# Antibody Fv replacements at a strand-and-loop site on CusF

The target was CusF, a Cu/Ag efflux protein from Gammaproteobacteria.

Target sequence: MKNTFVRFAAVAALSLAAITAQATVNTYQAHGSVVAVNAADQTITVKQDAVSELGWPARTFTYKANGSNVLNGIEAGQTVDVKFTSSNTFNANAHFVTPVSQ

The site combined a stretch of strand surface with neighbouring loops, and the binder was an antibody Fv of 231 residues.

Starting design: VH: EVQLLESGGGLVQPGGSLRLSCAVSGITFSKYYMNWVRQAPGKGLEWIGIIDTGGSAVYATWAKGRFTISRDNSKNTVYLQMNSLRAEDTAVYYCARDYYGYTSAFALDLWGQGTLVTVSS VL: DIQMTQSPSSVSASVGDRVTITCQSSPSIYDEEISWYQQKPGKAPKLLIYEASTLQSGVPSRFSGSGSGTDFTLTISSLQPEDFATYYCGGWDVTSNTATFGGGTKVEIK

Folding the sequences together gives this model.
């Protein structure tokens, strides 16, 4: 008599692995100075250091915030770390913007 | 020696289509963004668009929907597909390298010699 | 798309004169996104200056760039006969991801 519990455990493990793999997102980090925040457009412009993992040189770049709370408390002149996703050179979504006290 | 060579220009009737090519040699093409720029006879420079190393492109507002930039890194070639051509599209078409890397700015540091497209009945 | 307004449209000057060409952006643009080009008749453009003020390799030091925000300037400190050409500013807008050229300035040598 086969154990029904073992069959459900195997199916659950495969489902979790598939869900986990599909949920994996490559994220990157940039460091720089906030030049502008546009609350209406939900964008932040940062004069940032190079992002070597992507082959990006130092540049001024505008991120789209990936949520209404991402830019809360962020002001021009602050030094920040930006955690973002991107698939190309021209567009990136900022998921977290964290002020840095140095 | 680095060379950018445009080809595929010629005479085309209004409403027609044309595909331009830009063959690139003497550099690691896959590392560079490429631009298309045009110049009507006796007129100024007009930017068309730019394509990144992965094949994503952005365009001037007037070019969207009619012009498409693509690239084949295995052939060291960037393309400009032009559709629904009009008389005002008559111009010399240049490909140009944007040096992304050491200079972190919009700078077209290498240009081809251009290919002439004439749109006329 | 940004607008780049270049002036004057033409200038006639003598060898040795100081020539100034201006480019105004609307809206403002970051200075690292401004470049200047020289084009002689029948030739492709040539990059002179990038990042508003940095000379491209091989460009004579009589060429200089300055400005920020909305107002940018190309200066030829002492005009030479080989400087007969048309000059263009170009700018990139990081918000719209588009570039625009100015309308050009034709420099004529007397």
């Amino acid at each position: 008599m086969k154990n029904t519990f073992v069959r459900f455990a195997a199916v659950a493990a495969l489902s979790l692995a598939a869900i986990t793999a599909q949920a994996t997102v490559n994220t990157y980090q940039a460091h720089g100075s906030v030049v502008a925040v546009n609350a209406a457009d939900q964008t932040i412009t940062v004069k940032q250091d190079a992002v070597s993992e992507l082959g990006w040189p130092a540049r001024t770049f505008t991120y789209k915030a990936n949520g209404s709370n991402v830019l809360n408390g962020i002001e021009a002149g602050q030094t920040v770390d930006v955690k973002f996703t991107s698939s190309n050179t021209f567009n990136a979504n900022a998921h977290f913007v964290t002020p840095v006290s140095q | 020696e680095v060379q950018l060579l445009e080809s595929g220009g010629g005479l085309v009737q209004p409403g027609g289509s044309l595909r331009l090519s830009c063959a690139v040699s003497g550099i690691t093409f896959s590392k560079y963004y490429m631009n298309w720029v045009r110049q009507a006879p006796g007129k100024g420079l007009e930017w068309i668009g730019i394509i990144d190393t992965g094949g994503s492109a952005v365009y001037a507002t007037w070019a969207k929907g009619r012009f498409t930039i693509s690239r084949d890194n295995s052939k060291n070639t960037v393309y400009l597909q032009m559709n629904s051509l009009r008389a005002e599209d008559t111009a010399v078409y240049y490909c140009a390298r944007d040096y992304y890397g050491y200079t972190s700015a919009f700078a077209l540091d290498l240009w081809g010699q251009g290919t002439l497209v004439t749109v006329s009945s | 798309d940004i607008q780049m307004t270049q002036s004057p449209s033409s200038v006639s000057a003598s060898v040795g004169d100081r020539v100034t060409i201006t480019c105004q952006s609307s809206p403002s643009i970051y200075d690292e996104e401004i470049s200047w080009y020289q084009q002689k008749p029948g030739k492709a453009p040539k990059l002179l200056i990038y990042e508003a003020s940095t000379l491209q390799s091989g460009v004579p030091s009589r060429f200089s760039g300055s400005g920020s925000g909305t107002d940018f300037t190309l200066t030829i400190s002492s005009l030479q006969p080989e400087d007969f050409a048309t000059y263009y500013c170009g700018g990139w807008d990081v918000t719209s991801n588009t570039a625009t050229f100015g309308g050009g300035t034709k420099v004529e040598i007397k």

All structures were modelled, and every statement about binding is a prediction drawn from the modelled interface, not a measurement. Binder residues carry the prefix H: or L: for the heavy or light chain and are numbered sequentially along each chain, without an antibody numbering scheme. Unprefixed residues belong to CusF.

In the starting model, H:Tyr33 and H:Asp52 hydrogen-bonded to Thr89 in a target loop, while H:Ile50, H:Asp52, H:Val58 and L:Trp92 packed around the adjacent Phe90. CDR-H3 lay against Pro57 to Arg59, and CDR-L1 covered the strand residues Val35, Thr45 and Thr60. Each design was compared with the best one so far, called the reference.

## CDR-H3 and the CDR-L1 contacts with the strands

The first design, with histidine in place of H:Phe106 and serine in place of L:Glu32, came out about level with the starting reference in the prediction. Neither residue at H:106 made a steady target contact. The glutamate had hydrogen-bonded to Thr60, and the shorter serine did not. H:Ser104 also lost its bond to the Ala58 backbone, while L:Asn97 gained packing against Phe90. Those two bonds were apparently dispensable here, or their loss was offset.

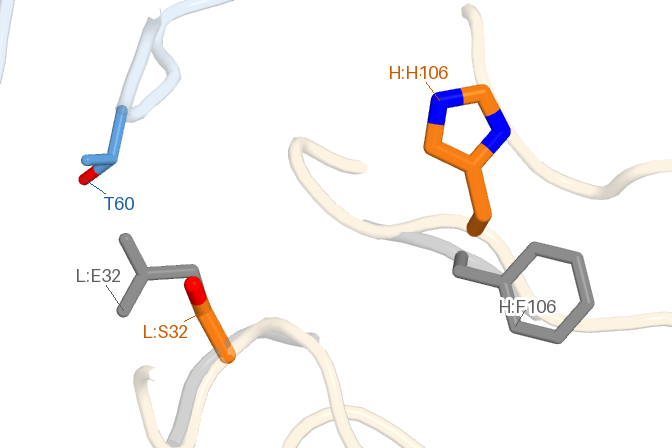
Serine in place of L:Glu32 and histidine in place of H:Phe106 are shown with Thr60, with old side chains gray, new ones orange and target residues blue. Each close-up shows one of several predicted models, with close polar atoms joined by dashes; the discussion ignores those that don't recur across predictions.

With isoleucine in place of H:Ser104 and serine in place of L:Tyr30, predicted binding was weaker. In the reference, H:Ser104 touched Pro57 and Arg59 and bonded to the Ala58 backbone, and the CDR-L1 tyrosine spanned Val35, Thr45 and Thr60. The design could not be placed reliably on the target, so its contacts were unknown. Losing the broad aromatic ring was a plausible cause, although the branched isoleucine may also have contributed.

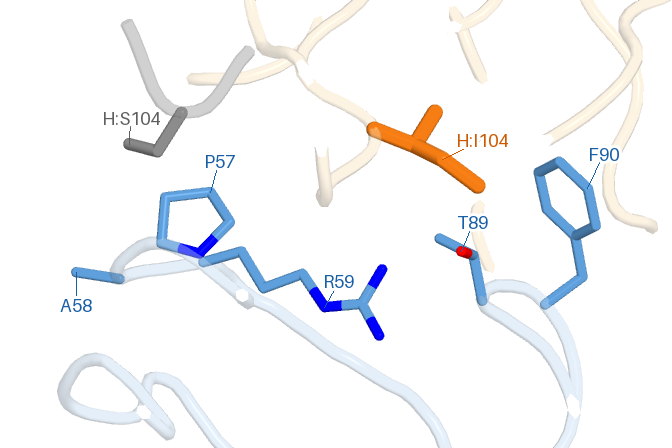
Isoleucine in place of H:Ser104, laid onto the earlier design's pose, is shown with Pro57, Ala58 and Arg59.

## The Thr89–Phe90 loop and the Pro57–Arg59 segment

A design carrying glutamine in place of H:Asp52 and tryptophan in place of H:Tyr100 came out far behind in the prediction. The aspartate in CDR-H2 had hydrogen-bonded to both the side chain and the backbone of Thr89 and packed against Thr89 and Phe90. The CDR-H3 tyrosine had rested on Pro57 and Thr89. No dependable binding geometry emerged. A longer, neutral amide might not reproduce the paired bonds, and tryptophan might crowd the loop, but the two effects could not be separated.

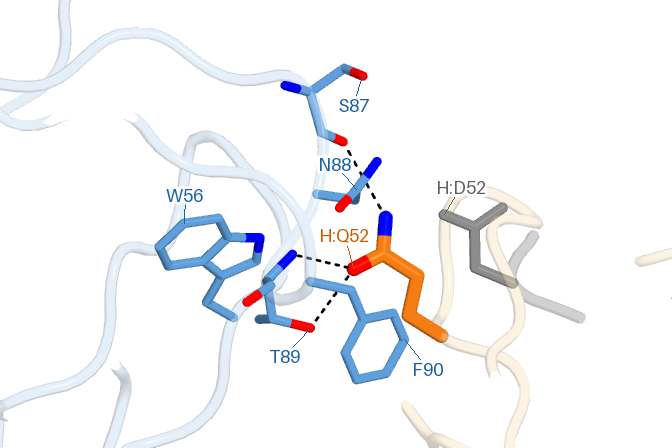
Glutamine in place of H:Asp52 is shown with Asn88, Thr89 and Phe90.

Lysine in place of H:Ser104, tested alone, left predicted binding essentially unchanged. The lysine kept none of the serine's contacts with Pro57, Ala58 and Arg59, and L:Asn97 again picked up packing against Phe90. The serine's contacts therefore seemed to contribute little.

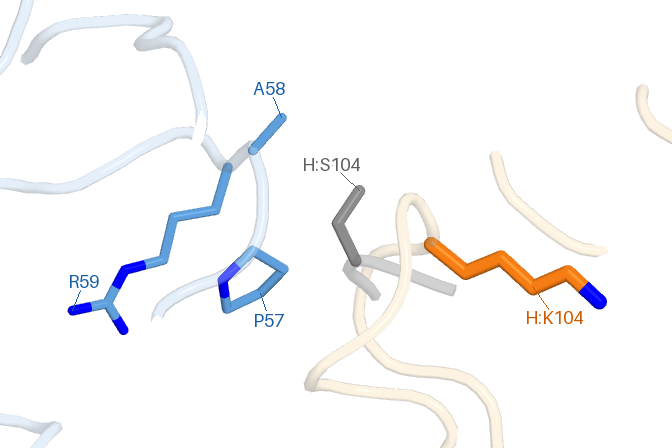
Lysine in place of H:Ser104 is shown with Pro57, Ala58 and Arg59.

Combining leucine in place of H:Val58 with tyrosine in place of H:Phe106 was expected to reduce affinity sharply. The CDR-H2 valine had packed against Phe90, whereas the phenylalanine had no steady contact, and the new design's position on the target was uncertain. Both replacements added bulk, which could have disturbed the fit around Phe90 or the packing beneath CDR-H3.

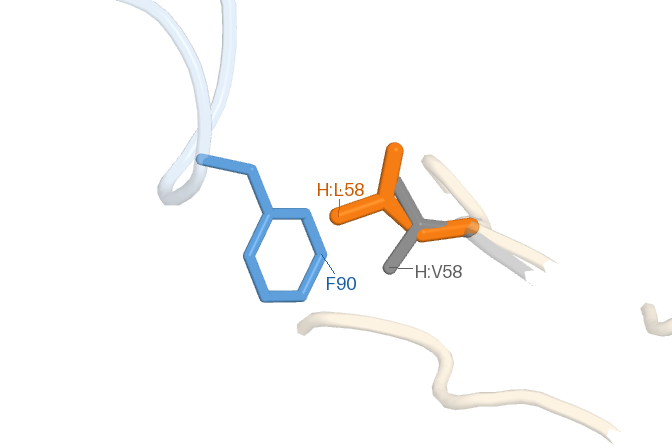
Leucine in place of H:Val58 is shown with Phe90.

The next design had leucine in place of H:Ile50, tyrosine in place of H:Ser56 and glycine in place of L:Tyr30, and it came out behind in the prediction. The original residues had packed against Phe90, Asn88 and the three strand residues, respectively. Modelling did not settle on an arrangement for the complex. Glycine removed the side chain covering the strands, and leucine changed the branching next to Phe90, but no single replacement could be held responsible.

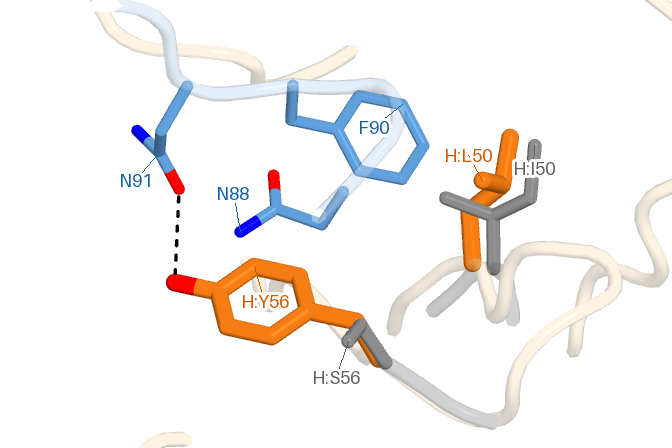
Tyrosine in place of H:Ser56 and leucine in place of H:Ile50 are shown with Asn88, Phe90 and Asn91.

Predicted binding was also weaker with glycine in place of H:Tyr100 and aspartate in place of L:Val94. The first replacement removed the ring lying on Pro57 and Thr89. The second put a charge where a CDR-L3 valine had packed against Thr60. Either could have been costly, and the model was too uncertain to show which contacts survived.

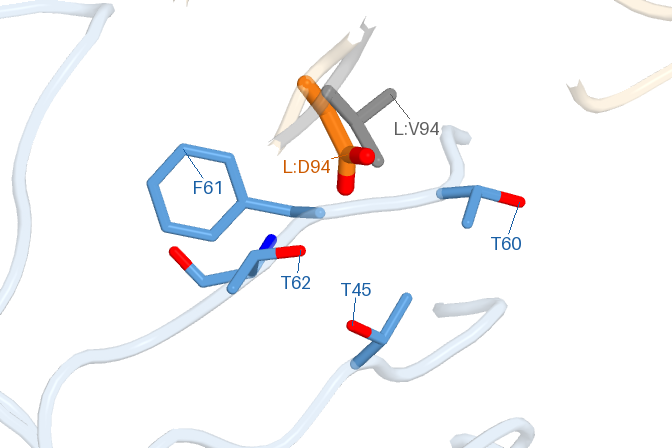
Aspartate in place of L:Val94, laid onto the earlier design's pose, is shown with Thr45, Thr60, Phe61 and Thr62.

Alanine in place of H:Ser104 made no appreciable difference to predicted affinity. It only grazed Pro57, Ala58 and Arg59, and the packing of L:Asn97 against Phe90 reappeared. Together with the lysine design, this suggested that the position needed neither a hydroxyl nor a particular size. The starting design remained the reference.

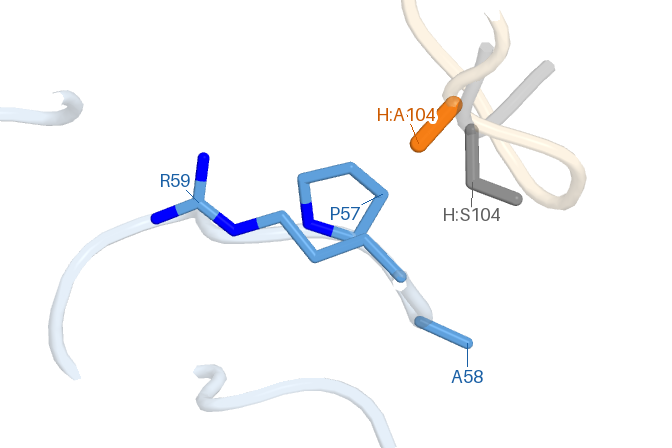
Alanine in place of H:Ser104 is shown with Pro57, Ala58 and Arg59.

## CDR-H2 along Asn88 to Asn91

With tyrosine in place of H:Ser56 and valine in place of H:Thr103, the design came out ahead in the prediction. The serine had touched only Asn88. The tyrosine kept that contact, packed against Phe90 and hydrogen-bonded to Asn91, a combination suited to a long aromatic side chain with a polar tip. L:Asn97 also packed against Phe90, while neither residue at H:103 made a steady contact. The tyrosine was the likelier contributor, though it was not tested alone, and its earlier appearance in a design with weaker predicted binding probably reflected the accompanying replacements. Both new residues were carried forward into the reference.

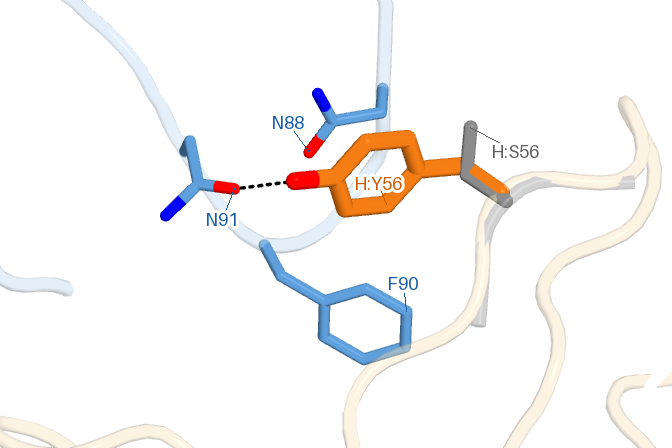
Tyrosine in place of H:Ser56 is shown with Asn88, Phe90 and Asn91.

Methionine in place of H:Asp52, together with histidine in place of L:Val94, made predicted binding much weaker. No trustworthy model of the complex was obtained. Methionine could not supply the carboxylate that bonded twice to Thr89, and histidine put a larger, polar ring where valine had met Thr60. Both designs that replaced H:Asp52 had fallen far behind, which pointed to its importance, although each carried a second replacement.

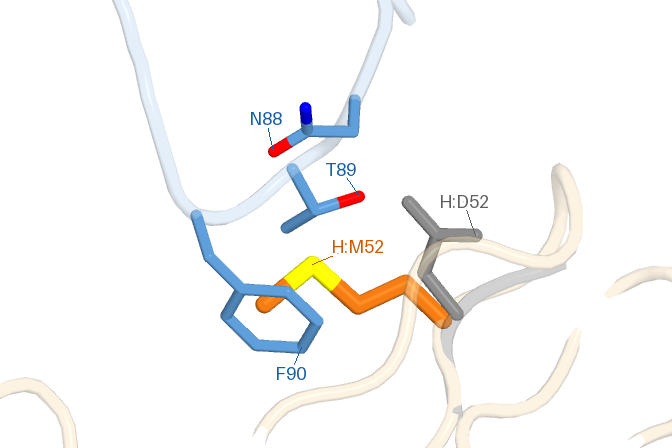
Methionine in place of H:Asp52, laid onto the earlier design's pose, is shown with Asn88, Thr89 and Phe90.

## CDR-L1 around Thr60

A design with asparagine in place of H:Ser104 and phenylalanine in place of L:Tyr30 was roughly even with the reference in the prediction and was not retained. In this reference the serine touched only Pro57, and the asparagine made no steady contact. The phenylalanine kept the tyrosine's packing against Val35 and Thr60 and also reached Thr45. Set against the serine and glycine designs, this suggested that the ring at L:30 mattered more than its hydroxyl.

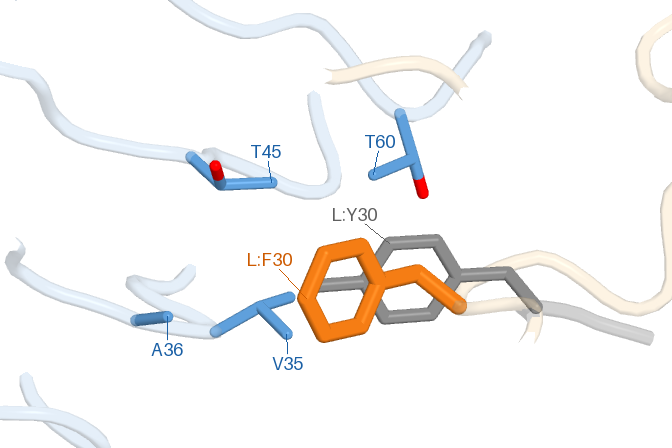
Phenylalanine in place of L:Tyr30 is shown with Val35, Ala36, Thr45 and Thr60.

Histidine in place of H:Phe106, this time paired with tyrosine in place of L:Glu33, was expected to enhance affinity. The glutamate had only brushed Thr60, whereas the tyrosine hydrogen-bonded to its backbone. The neighbouring L:Glu32 gained packing and a backbone bond at the same residue. The histidine made only marginal contact with Phe90, where the phenylalanine had made no steady contact. Fuller engagement of the strand backbone was the more evident explanation, but a role for histidine could not be excluded. This design became the reference.

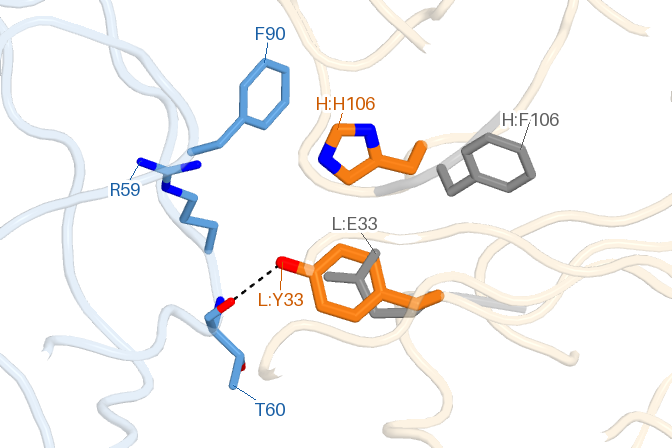
Tyrosine in place of L:Glu33 and histidine in place of H:Phe106 are shown with Arg59, Thr60 and Phe90.

## CDR-H1 and residues behind the contact surface

Predicted binding was stronger with leucine in place of H:Tyr33 as the sole replacement. In the reference, this CDR-H1 tyrosine packed against Thr89 but no longer hydrogen-bonded to it. The leucine packed against Phe90 instead, and the gain came despite the loss of a bond between H:Ser104 and the Ala58 backbone. A compact aliphatic side chain probably fitted better into the hydrophobic cluster around the phenyl ring. The leucine was carried forward.

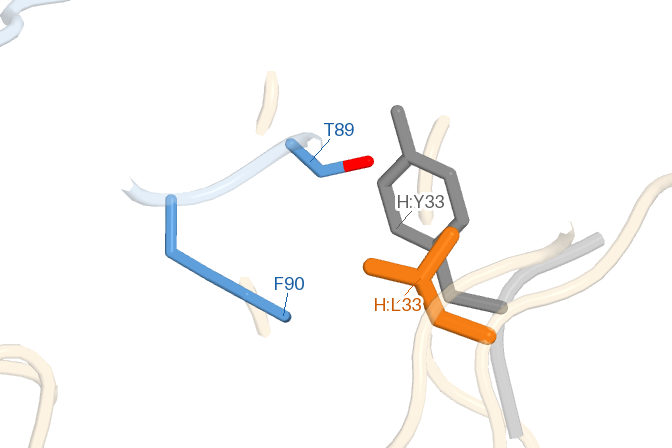
Leucine in place of H:Tyr33 is shown with Thr89 and Phe90.

The following design introduced glutamate in place of H:Tyr102, methionine in place of H:Leu108 and leucine in place of L:Ile34, and came out ahead in the prediction. None of these CDR-H3 and CDR-L1 positions contacted the target steadily, before or after. H:Leu33 added packing against Thr89, perhaps through a small adjustment of the loops, but the contacts did not otherwise explain the result. All three replacements entered the reference.

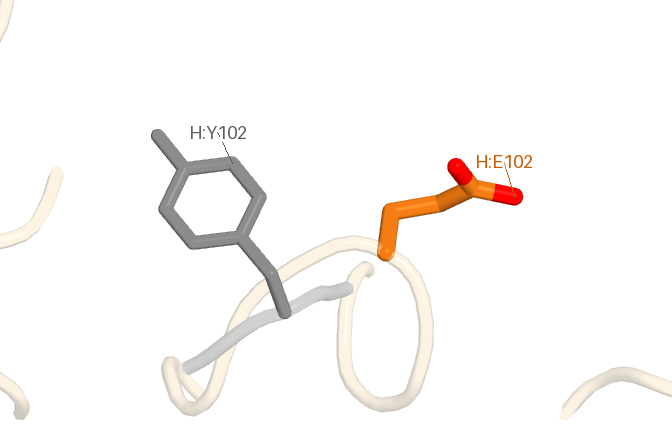
Glutamate in place of H:Tyr102 is shown with the old binder laid onto the new pose, with no target residue close enough to be drawn.

## Contacts at both the loop and Thr60

Tyrosine in place of H:Leu33, serine in place of L:Glu32 and serine in place of L:Thr95 were together expected to reduce affinity substantially. The tyrosine packed against Thr89 and hydrogen-bonded to it but gave up the leucine's contact with Phe90. The serine at L:32 lost the glutamate's packing and both of its bonds to Thr60, and L:Asn97 lost a bond to Asn91. Either residue at L:95 only skimmed Thr62. The reversal at H:33 probably accounted for part of the loss. Serine at L:32 had been tolerated in the first design, but the glutamate now made more contacts and may have become harder to spare.

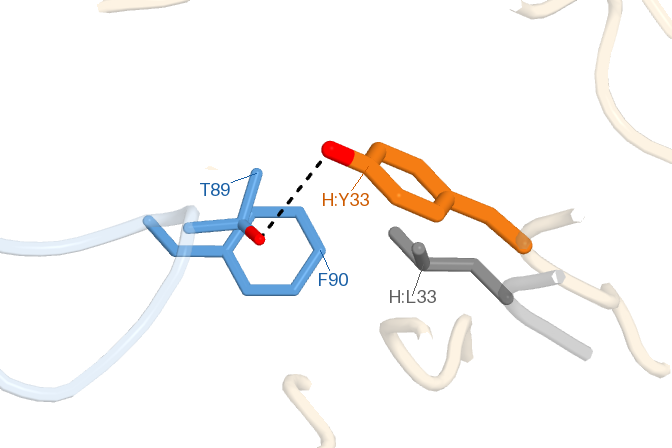
Tyrosine in place of H:Leu33 is shown with Thr89 and Phe90.

A design with aspartate in place of H:Tyr56, asparagine in place of L:Glu32 and arginine in place of L:Tyr33 came out far behind in the prediction. The aspartate still touched Asn88 but lost the contacts with Phe90 and Asn91, and neither new light-chain residue held on to Thr60. Packing also disappeared between H:Leu33 and Thr89, H:Tyr100 and Arg59, and L:Tyr30 and Thr45. L:Asp31 gained a salt bridge to Lys47, packing against Arg59 and a bond to the Thr60 backbone, but these evidently did not compensate for losses at both patches.

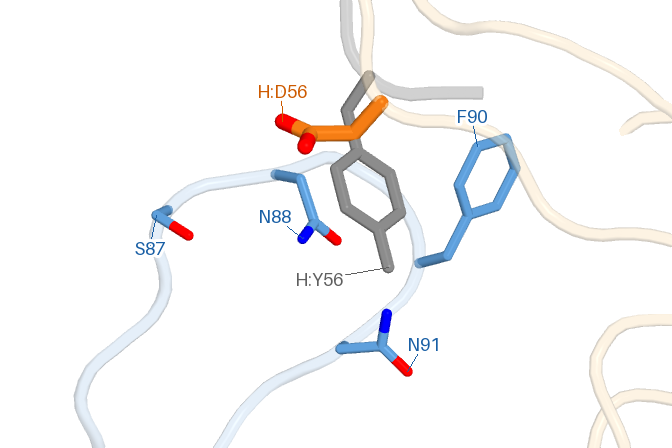
Aspartate in place of H:Tyr56 is shown with Asn88, Phe90 and Asn91.

## The resulting interface

The best design overall was the reference formed when H:Glu102, H:Met108 and L:Leu34 were added. It also carried H:Leu33, H:Tyr56, H:Val103, H:His106 and L:Tyr33. Its interface was modelled with confidence, and its predicted binding was much stronger than that of the starting design.

Final design: VH: EVQLLESGGGLVQPGGSLRLSCAVSGITFSKYLMNWVRQAPGKGLEWIGIIDTGGYAVYATWAKGRFTISRDNSKNTVYLQMNSLRAEDTAVYYCARDYYGEVSAHAMDLWGQGTLVTVSS VL: DIQMTQSPSSVSASVGDRVTITCQSSPSIYDEYLSWYQQKPGKAPKLLIYEASTLQSGVPSRFSGSGSGTDFTLTISSLQPEDFATYYCGGWDVTSNTATFGGGTKVEIK

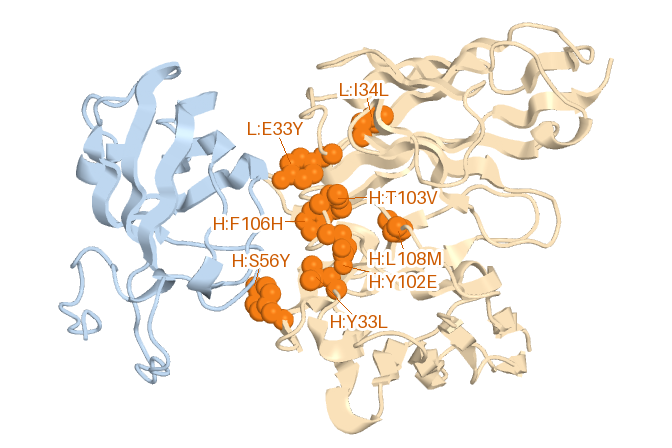
The whole final complex is shown with the target pale blue, the binder pale orange and the side chains that differ from the start as orange spheres.

The predictions favored a binder that gripped two patches, the first being the loop from Asn88 to Asn91. There, Phe90 was surrounded by aliphatic side chains at H:33, H:50 and H:58 and aromatic ones at H:56 and L:92. Leucine over tyrosine at H:33 was the only predicted gain traced to a single replacement. The loop's polar groups were met by a short carboxylate at H:52 for Thr89, and by H:Tyr56 and L:Asn97 for Asn91 and the Phe90 backbone.

At the second patch, on the strands, the predictions favored an aromatic ring at L:30 over Val35, Thr45 and Thr60, with L:Glu32 and L:Tyr33 long enough to hydrogen-bond to the Thr60 backbone. L:Val94 supplied a small hydrophobic contact with Phe61, and H:Tyr100 linked the patches across Pro57, Arg59 and Thr89. H:104 tolerated alanine, lysine and asparagine without predicted benefit.

The changes to avoid, all inferred from combined replacements, were replacing H:Asp52, removing the ring at L:30, exchanging H:Tyr100 for glycine or tryptophan, and putting a charged or larger polar residue at L:94. The predictions also disfavored designs that reshaped H:Ile50 or H:Val58 beside Phe90, or that gave up the contacts of H:Tyr56, L:Glu32 and L:Tyr33 once these were established.